Designing a minibinder against a fungal glutathione transferase

The target is a glutathione transferase from the leotiomyceta fungi, and the binder is a helical protein of 71 residues.

Target sequence: MALKLYGHSQSICTKRVQTVLEEKKLQYEFIVVDFLEGEHLSEPYGAEFHPFKKIPVLVDEESNVKVFESRAIAHYIAAKYRDSGPDLSPSEADIKAYASFQQGLSIELSYFDANVGVIAWEAIFKPMLGYGAGDEATIKAKLTALDTALAGYEHILSRQSYLAGNEITLADIFHLPYGSLVQQAGFGELLPKYPSVQAWWKRLQERESWKKVNASE

Starting binder: SLESLAERMLKNAKKLYKKFKKARGEDDDDDDDEDKVRKFLRRYALPGILYMEQHGMDKEEVKKLKKFLKQ

Predicted starting complex, target first:
């Protein structure tokens, strides 16, 4: 197979890439990186695949391309396989769609990822790793920031089906791994206040690509 | 101690597992199923390890946690 994905099924960033591969219905070889043994931290791995020593990494033997960073990997796949499945990354050939797409990507990174990552740490990872209960004040502060952001999402989504327009893009898909992770940690409780956001989240959760990735161990 | 850490991780996993099942409308029955609780623990602890590494958190603790999770 031409595409090789180095990662781990329980990695949030790997799930982001796998969802895009499933949306495009692409065949790929999944190569498990044993991060518990530190395989990704070795000097050969860093030199060959990832200078910052992280997962995932995509190797495309057809194009002789190696690319790391899950969002960059997703953009590579969306661009190279634009005609397979939905066009997830509007190109600058339609400058209006392109601007809306870039805006949606920034919204996800700045207003969603920044808050849900901390919620995931305090409410989920900390207890699971034996540190006890998360800091309630921090969780509440990040849920408040997320609630404020979702009001902006509601404005956008009351006027169109997806964050960047009426077609799904990477800007929507990038919410799935962390959003699903923290859904029972406060995110889900915010949704009824925002009917358009709630409907949008339901449509994303129902995608076969995500259901397959979310079910994997 | 390592054994005390494992006990806290499993206890916290069971508590959160019950919470997630209840939120999904699955408020029954197998809360004490150790195999299901251990799978739940790994599903949520493993990305937690990667999160700690990404943020440069407590490298010695990460090594200790990895040792437990390999079992």
């Amino acid at each position: 197979m031409a595409l090789k994905l180095y990662g781990h099924s329980q990695s949030i960033c790997t799930k982001r890439v796998q969802t895009v591969l499933e949306e495009k219905k692409l065949q790929y070889e999944f190569i498990v990186v044993d991060f518990l043994e530190g395989e990704h931290l070795s000097e050969p791995y860093g030199a060959e695949f990832h200078p910052f020593k992280k997962i995932p990494v995509l190797v495309d033997e057809e194009s002789n391309v190696k690319v790391f960073e899950s969002r960059a990997i997703a953009h590579y796949i969306a661009a190279k396989y634009r005609d397979s499945g939905p066009d997830l990354s509007p190109s600058e050939a339609d400058i209006k769609a392109y601007a809306s797409f870039q805006q949606g990507l920034s919204i996800e990174l700045s207003y969603f990822d920044a808050n849900v990552g901390v919620i995931a740490w305090e409410a989920i990872f900390k207890p699971m790793l034996g540190y006890g209960a998360g800091d309630e004040a921090t969780i509440k502060a990040k849920l408040t920031a997320l609630d404020t952001a979702l009001a902006g999402y509601e404005h956008i989504l009351s006027r169109q089906s997806y964050l960047a327009g009426n077609e799904i893009t990477l800007a929507d898909i990038f919410h799935l791994p962390y959003g699903s992770l923290v859904q029972q940690a406060g995110f889900g409780e915010l949704l009824p206040k925002y009917p358009s956001v709630q409907a949008w989240w339901k449509r994303l959760q129902e995608r076969e690509s995500w259901k397959k990735v979310n079910a994997s161990e | 101690s390592l054994e005390s850490l494992a006990e806290r991780m499993l206890k916290n996993a069971k508590k959160l597992y019950k919470k997630f099942k209840k939120a999904r409308g699955e408020d029954d029955d197998d809360d004490d199923d150790e195999d299901k609780v251990r799978k739940f623990l790994r599903r949520y602890a493993l990305p937690g390890i990667l999160y700690m590494e990404q943020h440069g958190m407590d490298k010695e603790e990460v090594k200790k946690l990895k040792k437990f999770l390999k079992q």

The target's site includes a largely hydrophobic helical stretch (Trp121, Ile124, Phe125, Met128, Leu129), the neighbouring Tyr131, a second patch at Phe35 and Leu36, and polar residues such as Gln10, Gln184 and Glu217. All structures and outcomes here are computed, and none is measured.

Each trial edits the reference, the best design so far, which is replaced only when predicted binding improves. Edits always name binder residues.

1. Problem: What do Phe20Tyr in helix 1 and Gly48Val and Tyr51Val in helix 2 do? Solution: Predicted binding is greatly reduced, and no reliable pose emerges. In the reference, Phe20 rests on the target's Ile124 and Gln184, Tyr51 lies against its Trp121 and Phe125, and Gly48 grazes its Phe125 and Leu129. Losing a ring or crowding the glycine's space could be responsible, but the edits cannot be separated.

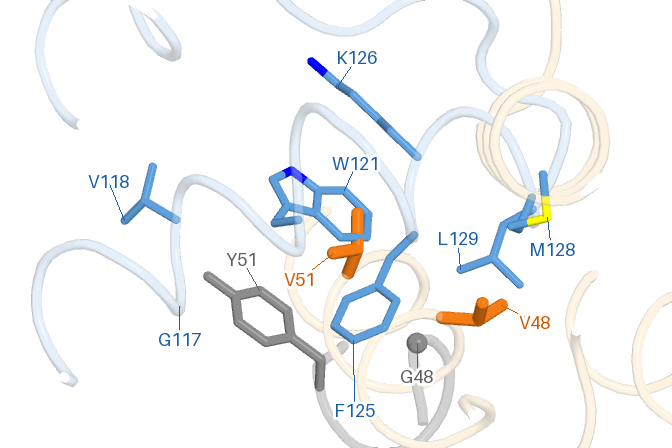
Tyr51Val and Gly48Val overlaid on the reference pose near the target's Trp121, Phe125 and Leu129, with old side chains gray, new ones orange and target residues blue. Each close-up shows one of several predicted models, with close polar atoms joined by dashes; the text follows the consensus of the predictions, so the two can differ.

2. Problem: How does Asn12Ser in helix 1 fare? Solution: Predicted binding is essentially unchanged. Serine keeps asparagine's hydrogen bond to the backbone of the target's Pro127 but stops packing against that residue, so the packing seems dispensable.

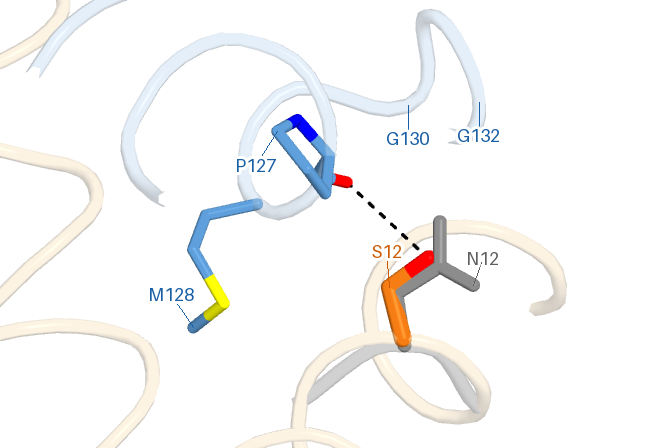
Asn12Ser beside the target's Pro127 and Met128.

3. Problem: What follows from Phe40Met, Arg42His and Tyr51Phe, all in helix 2? Solution: Predicted binding is sharply reduced. Position 40 still touches the target's Met128, and position 42 remains marginal. Phe51 loses the hydroxyl but keeps the target's Trp121 and Phe125 and adds Gly117. These modest changes do not explain the drop.

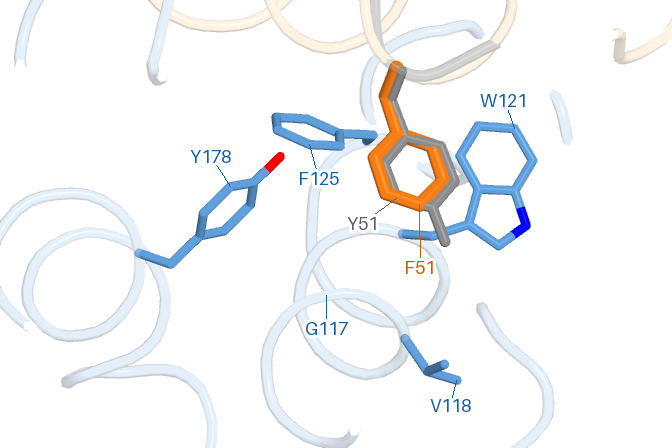
Tyr51Phe among the target's Gly117, Trp121, Phe125 and Tyr178.

4. Problem: What does Lys66Ile do in helix 3? Solution: It reduces predicted binding. Both residues touch the target's Leu36, but isoleucine cannot make lysine's hydrogen bond to the backbone of its Phe35. The binder's Leu69 also leaves the target's Leu36. A long, polar-tipped side chain may suit this edge better.

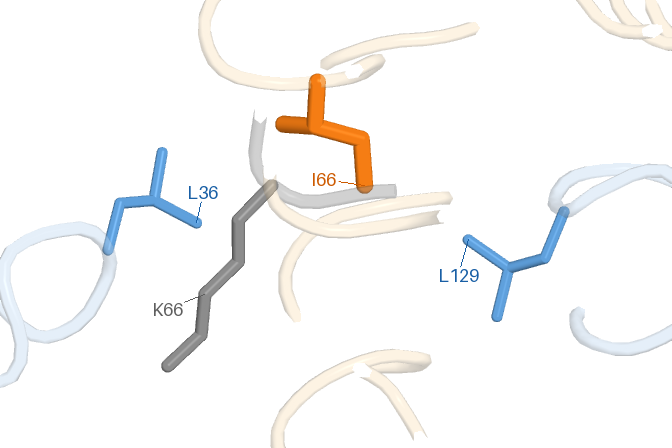
Lys66Ile near the target's Leu36, with the old binder overlaid on the new pose.

5. Problem: How do Leu41Glu, Met52Arg and Gln54Asn in helix 2 perform? Solution: Predicted binding is heavily reduced, and the pose shifts. Position 41 loses the target's Met128, while position 52 keeps its Trp121 but loses Leu129 and Tyr131. Asn54 gains a hydrogen bond to the target's Lys54. Placing two charges against a hydrophobic surface is a plausible cause.

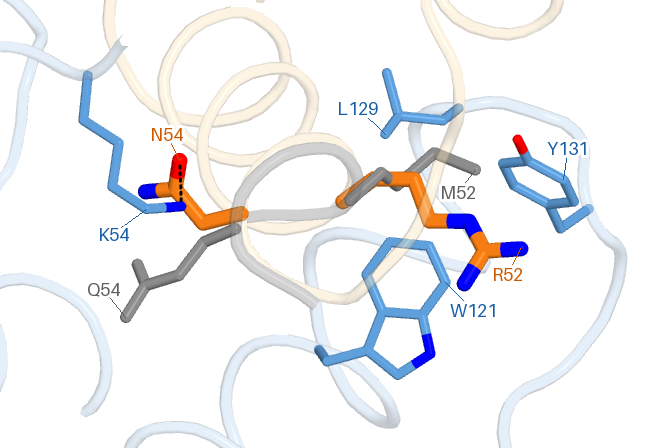
Met52Arg and Gln54Asn with the target's Lys54, Trp121, Leu129 and Tyr131.

6. Problem: What happens with Arg42Gly, Tyr51Ile and Met52Arg in helix 2? Solution: Predicted binding is much reduced, with no dependable pose. Arg42 only brushes the target in the reference, whereas Tyr51 and Met52 both pack against its Trp121. Removing a ring and adding a charge may disrupt that cluster, and glycine may also loosen the helix.

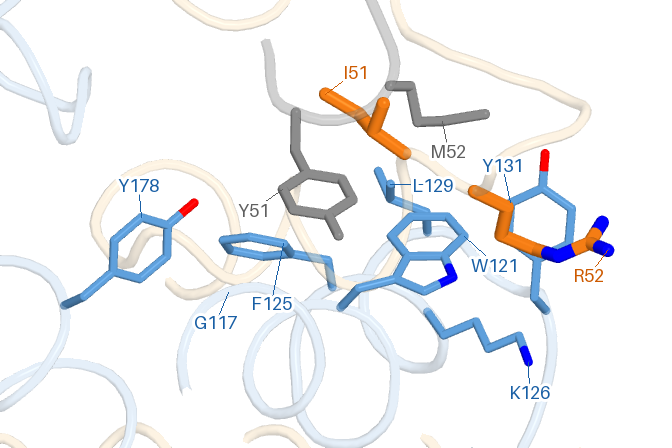
Met52Arg and Tyr51Ile overlaid on the reference pose near the target's Trp121, Phe125 and Tyr131.

7. Problem: What is the effect of Pro47Met in helix 2? Solution: Predicted binding is improved, and this design becomes the reference. Proline touches the target's Ile12 and Phe125, while methionine touches its Gln10 and Phe125. The binder's Tyr51 and Gln54 gain hydrogen bonds to the target's Gly117 and Lys54 respectively, though Arg43 loses its bonds to the target's Asn214. Methionine restores a backbone NH and adds a flexible side chain, which may help the helix seat itself.

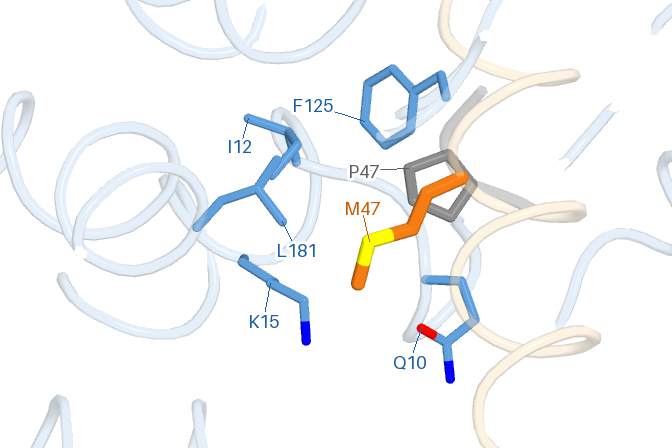
Pro47Met near the target's Gln10, Ile12 and Phe125.

8. Problem: Does Ala23Ile in helix 1 matter? Solution: Predicted binding stays about the same. Both residues touch the target's Gln184, to which the binder's Arg24 now hydrogen-bonds. Extra hydrophobic bulk seems to offer little against this polar residue.

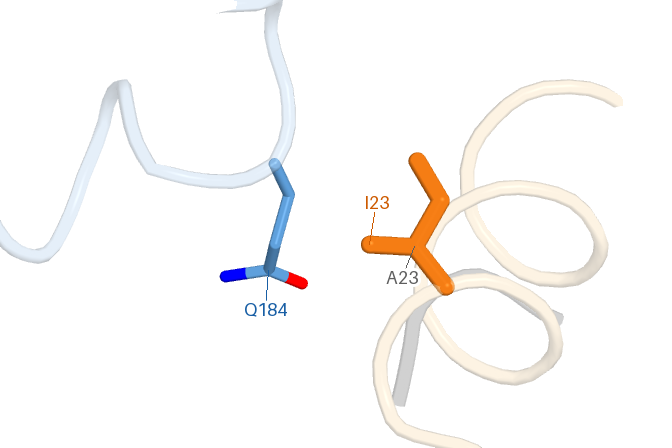
Ala23Ile beside the target's Gln184.

9. Problem: How does Arg43Lys in helix 2 compare? Solution: There is little change in predicted binding. Lysine keeps the salt bridge to the target's Glu217, leaves its Gln10 and avoids arginine's close approach to its like-charged Lys15. Either positive side chain appears to serve.

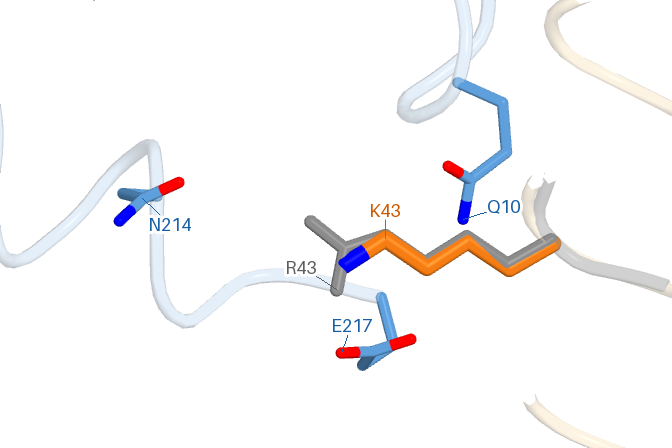
Arg43Lys with the target's Gln10, Asn214 and Glu217.

10. Problem: What comes of Phe20Asn, Arg43Tyr and Lys66Ile, one in each helix? Solution: Predicted binding is strongly reduced. Position 20 loses the target's Ile124 and only skims its Gln184. Tyr43 trades the salt bridge to the target's Glu217 for hydrogen bonds to its Gln10 and Lys15. Ile66 loses the target's Phe35. That edit is unfavorable alone in trial 4, but the others' shares are unknown.

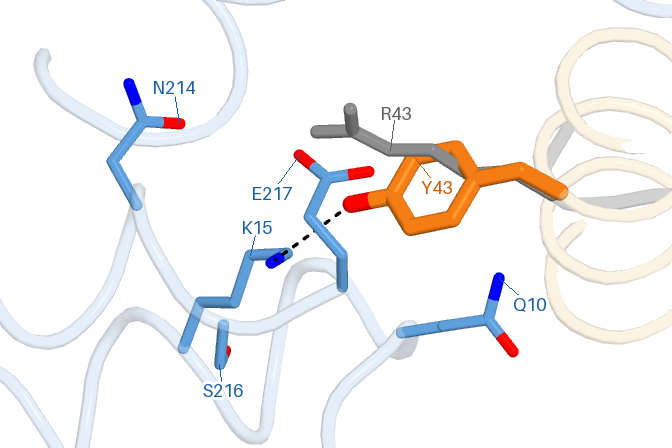
Arg43Tyr near the target's Gln10, Lys15 and Glu217.

11. Problem: What does Ala13Gly do in helix 1? Solution: Predicted binding is reduced. Alanine's methyl group rests on the target's Met128, which glycine scarcely reaches, and the binder's Met9 loses that contact too. Poorer packing or glycine's low helix preference could account for this.

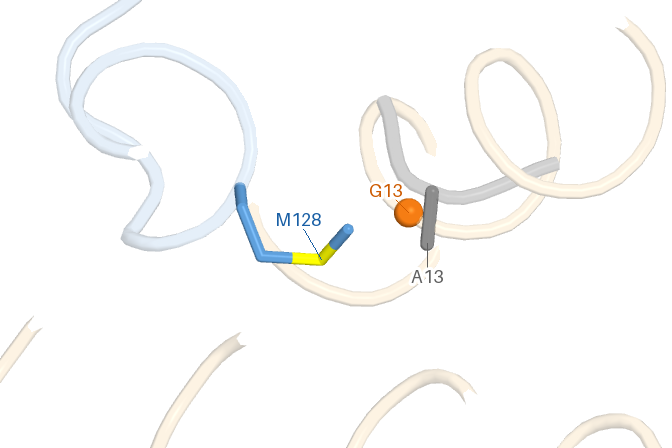
Ala13Gly beside the target's Met128.

12. Problem: How do Leu5Asn, His55Ile and Leu65Ile, in helices 1, 2 and 3, fare? Solution: Together they reduce predicted binding severely. Positions 5 and 55 have only glancing contacts before and after, and Ile65 keeps the target's Leu129 while adding Tyr131. The binder's Leu16 loses the target's Ile124, but the contacts give no clear explanation.

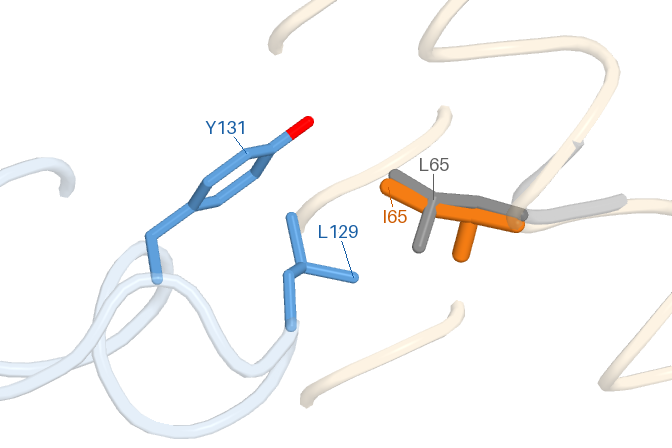
Leu65Ile against the target's Leu129 and Tyr131.

13. Problem: What about Leu5Met, Glu53Lys and Leu65Ile, in helices 1, 2 and 3? Solution: Predicted binding is roughly unchanged. Position 5 stays peripheral. Position 53 gives up hydrogen bonds to the target's His40 and Lys54 and lies against its Phe35 and Leu41. Ile65 again adds the target's Tyr131, and its tolerance here suggests that the other edits drive the loss in trial 12.

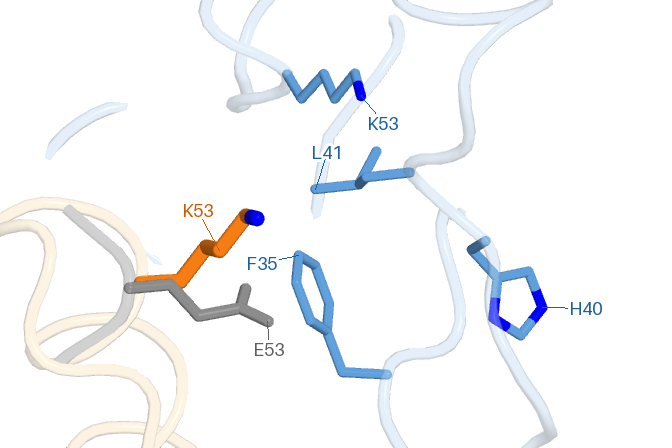
Glu53Lys near the target's Phe35, His40 and Leu41.

14. Problem: What does Leu65Val in helix 3 change? Solution: Predicted binding holds about level. The smaller valine still reaches the target's Leu129, so leucine's full size seems unnecessary. The binder's Lys66 loses its hydrogen bond to the target's Phe35, suggesting that this bond alone may not explain trial 4.

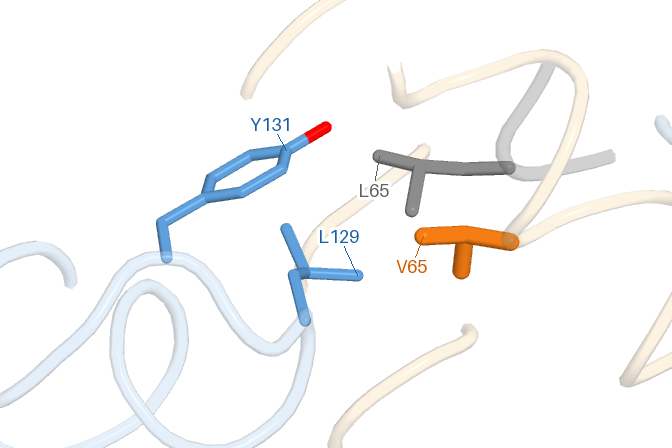
Leu65Val beside the target's Leu129 and Tyr131.

15. Problem: How do Leu16Val, Leu46Gln and Leu65Asn, in helices 1, 2 and 3, perform? Solution: They improve predicted binding, and all three enter the reference. Val16 keeps the target's Met128 but loses Ile124, and Gln46 keeps its Gln10 and Phe35 but loses Leu36. Asn65 retains leucine's packing on the target's Leu129 and adds hydrogen bonds to that residue's backbone and to Tyr131. Isoleucine and valine cannot offer these bonds, making them a plausible source of the gain, though no edit is isolated.

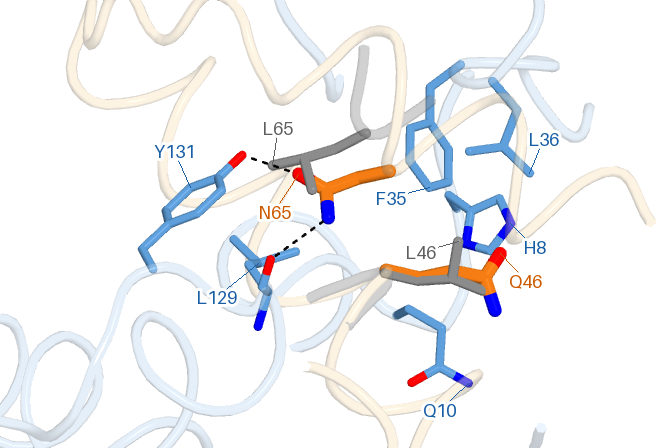
Leu46Gln and Leu65Asn with the target's Gln10, Phe35, Leu129 and Tyr131.

16. Problem: What results from Ala13Asp in helix 1 with Arg43Leu and Gln46His in helix 2? Solution: Predicted binding is greatly reduced. Position 13 loses its now faint contact with the target's Met128, and Leu43 cannot form the salt bridge to its Glu217. His46 keeps glutamine's contacts. The binder's Arg8 and Asn12 also lose hydrogen bonds to the target's backbone. The lost charge pair and an aspartate near hydrophobic surface may both contribute.

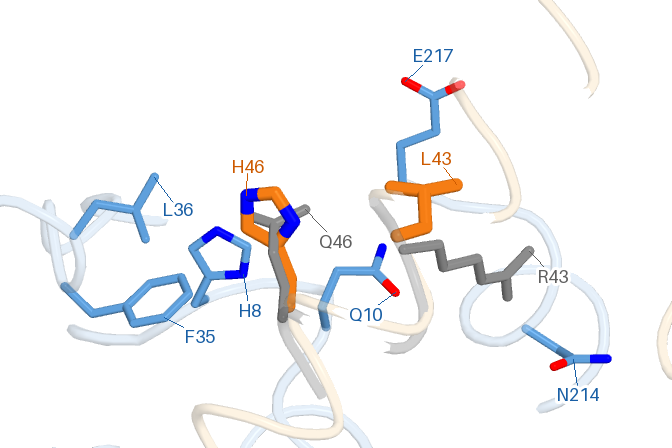
Gln46His and Arg43Leu near the target's Gln10, Phe35 and Glu217.

17. Problem: What is the effect of Gln54His in helix 2? Solution: Predicted binding is virtually unchanged. Both residues touch the target's Cys13 and hydrogen-bond to its Lys54 through their own backbone, which probably explains the tolerance.

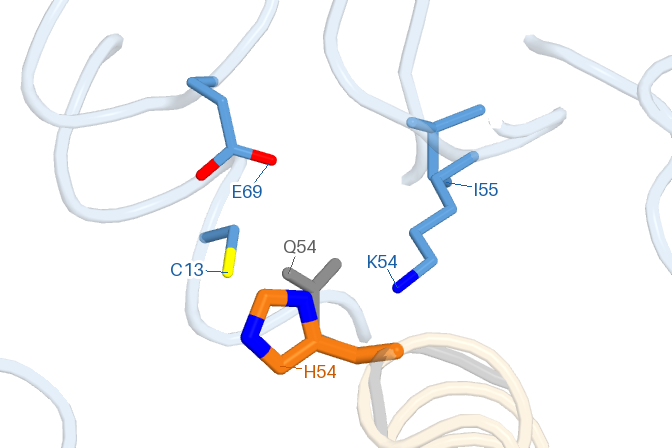
Gln54His beside the target's Cys13 and Lys54.

The best design comes from trial 15 and carries Leu16Val, Leu46Gln, Pro47Met and Leu65Asn. Its predicted binding is improved over the start, and its interface is modelled with confidence.

Final binder: SLESLAERMLKNAKKVYKKFKKARGEDDDDDDDEDKVRKFLRRYAQMGILYMEQHGMDKEEVKKNKKFLKQ

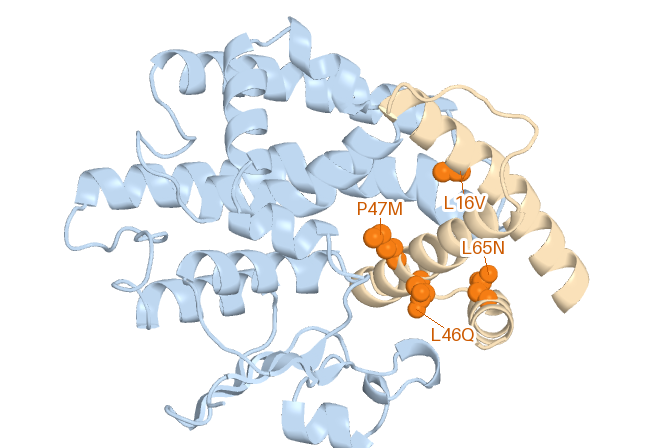
The final complex, with the target pale blue, the binder pale orange and side chains that differ from the start as orange spheres.

The predictions favor a hydrophobic face on the target's Trp121 to Leu129 stretch, supplied by the binder's Phe20, Phe40, Leu41, Tyr44, Met47, Tyr51 and Met52, with Ile49 and Leu50 covering the target's Phe35. Methionine in place of proline at binder position 47 is the only gain traced to one edit.

Around that core, they favor a positive residue at binder position 43 for the target's Glu217, lysine at 66 beside its Leu36, and probably asparagine at 65 for its Leu129 and Tyr131. Binder positions 12, 23 and 54 tolerate the alternatives tried.

The predictions argue directly against glycine at binder position 13 and isoleucine at 66. Charges at 13, 41 or 52, uncharged residues at 43, and replacements for Phe20 or Tyr51 also look best avoided, although that evidence comes only from combined edits.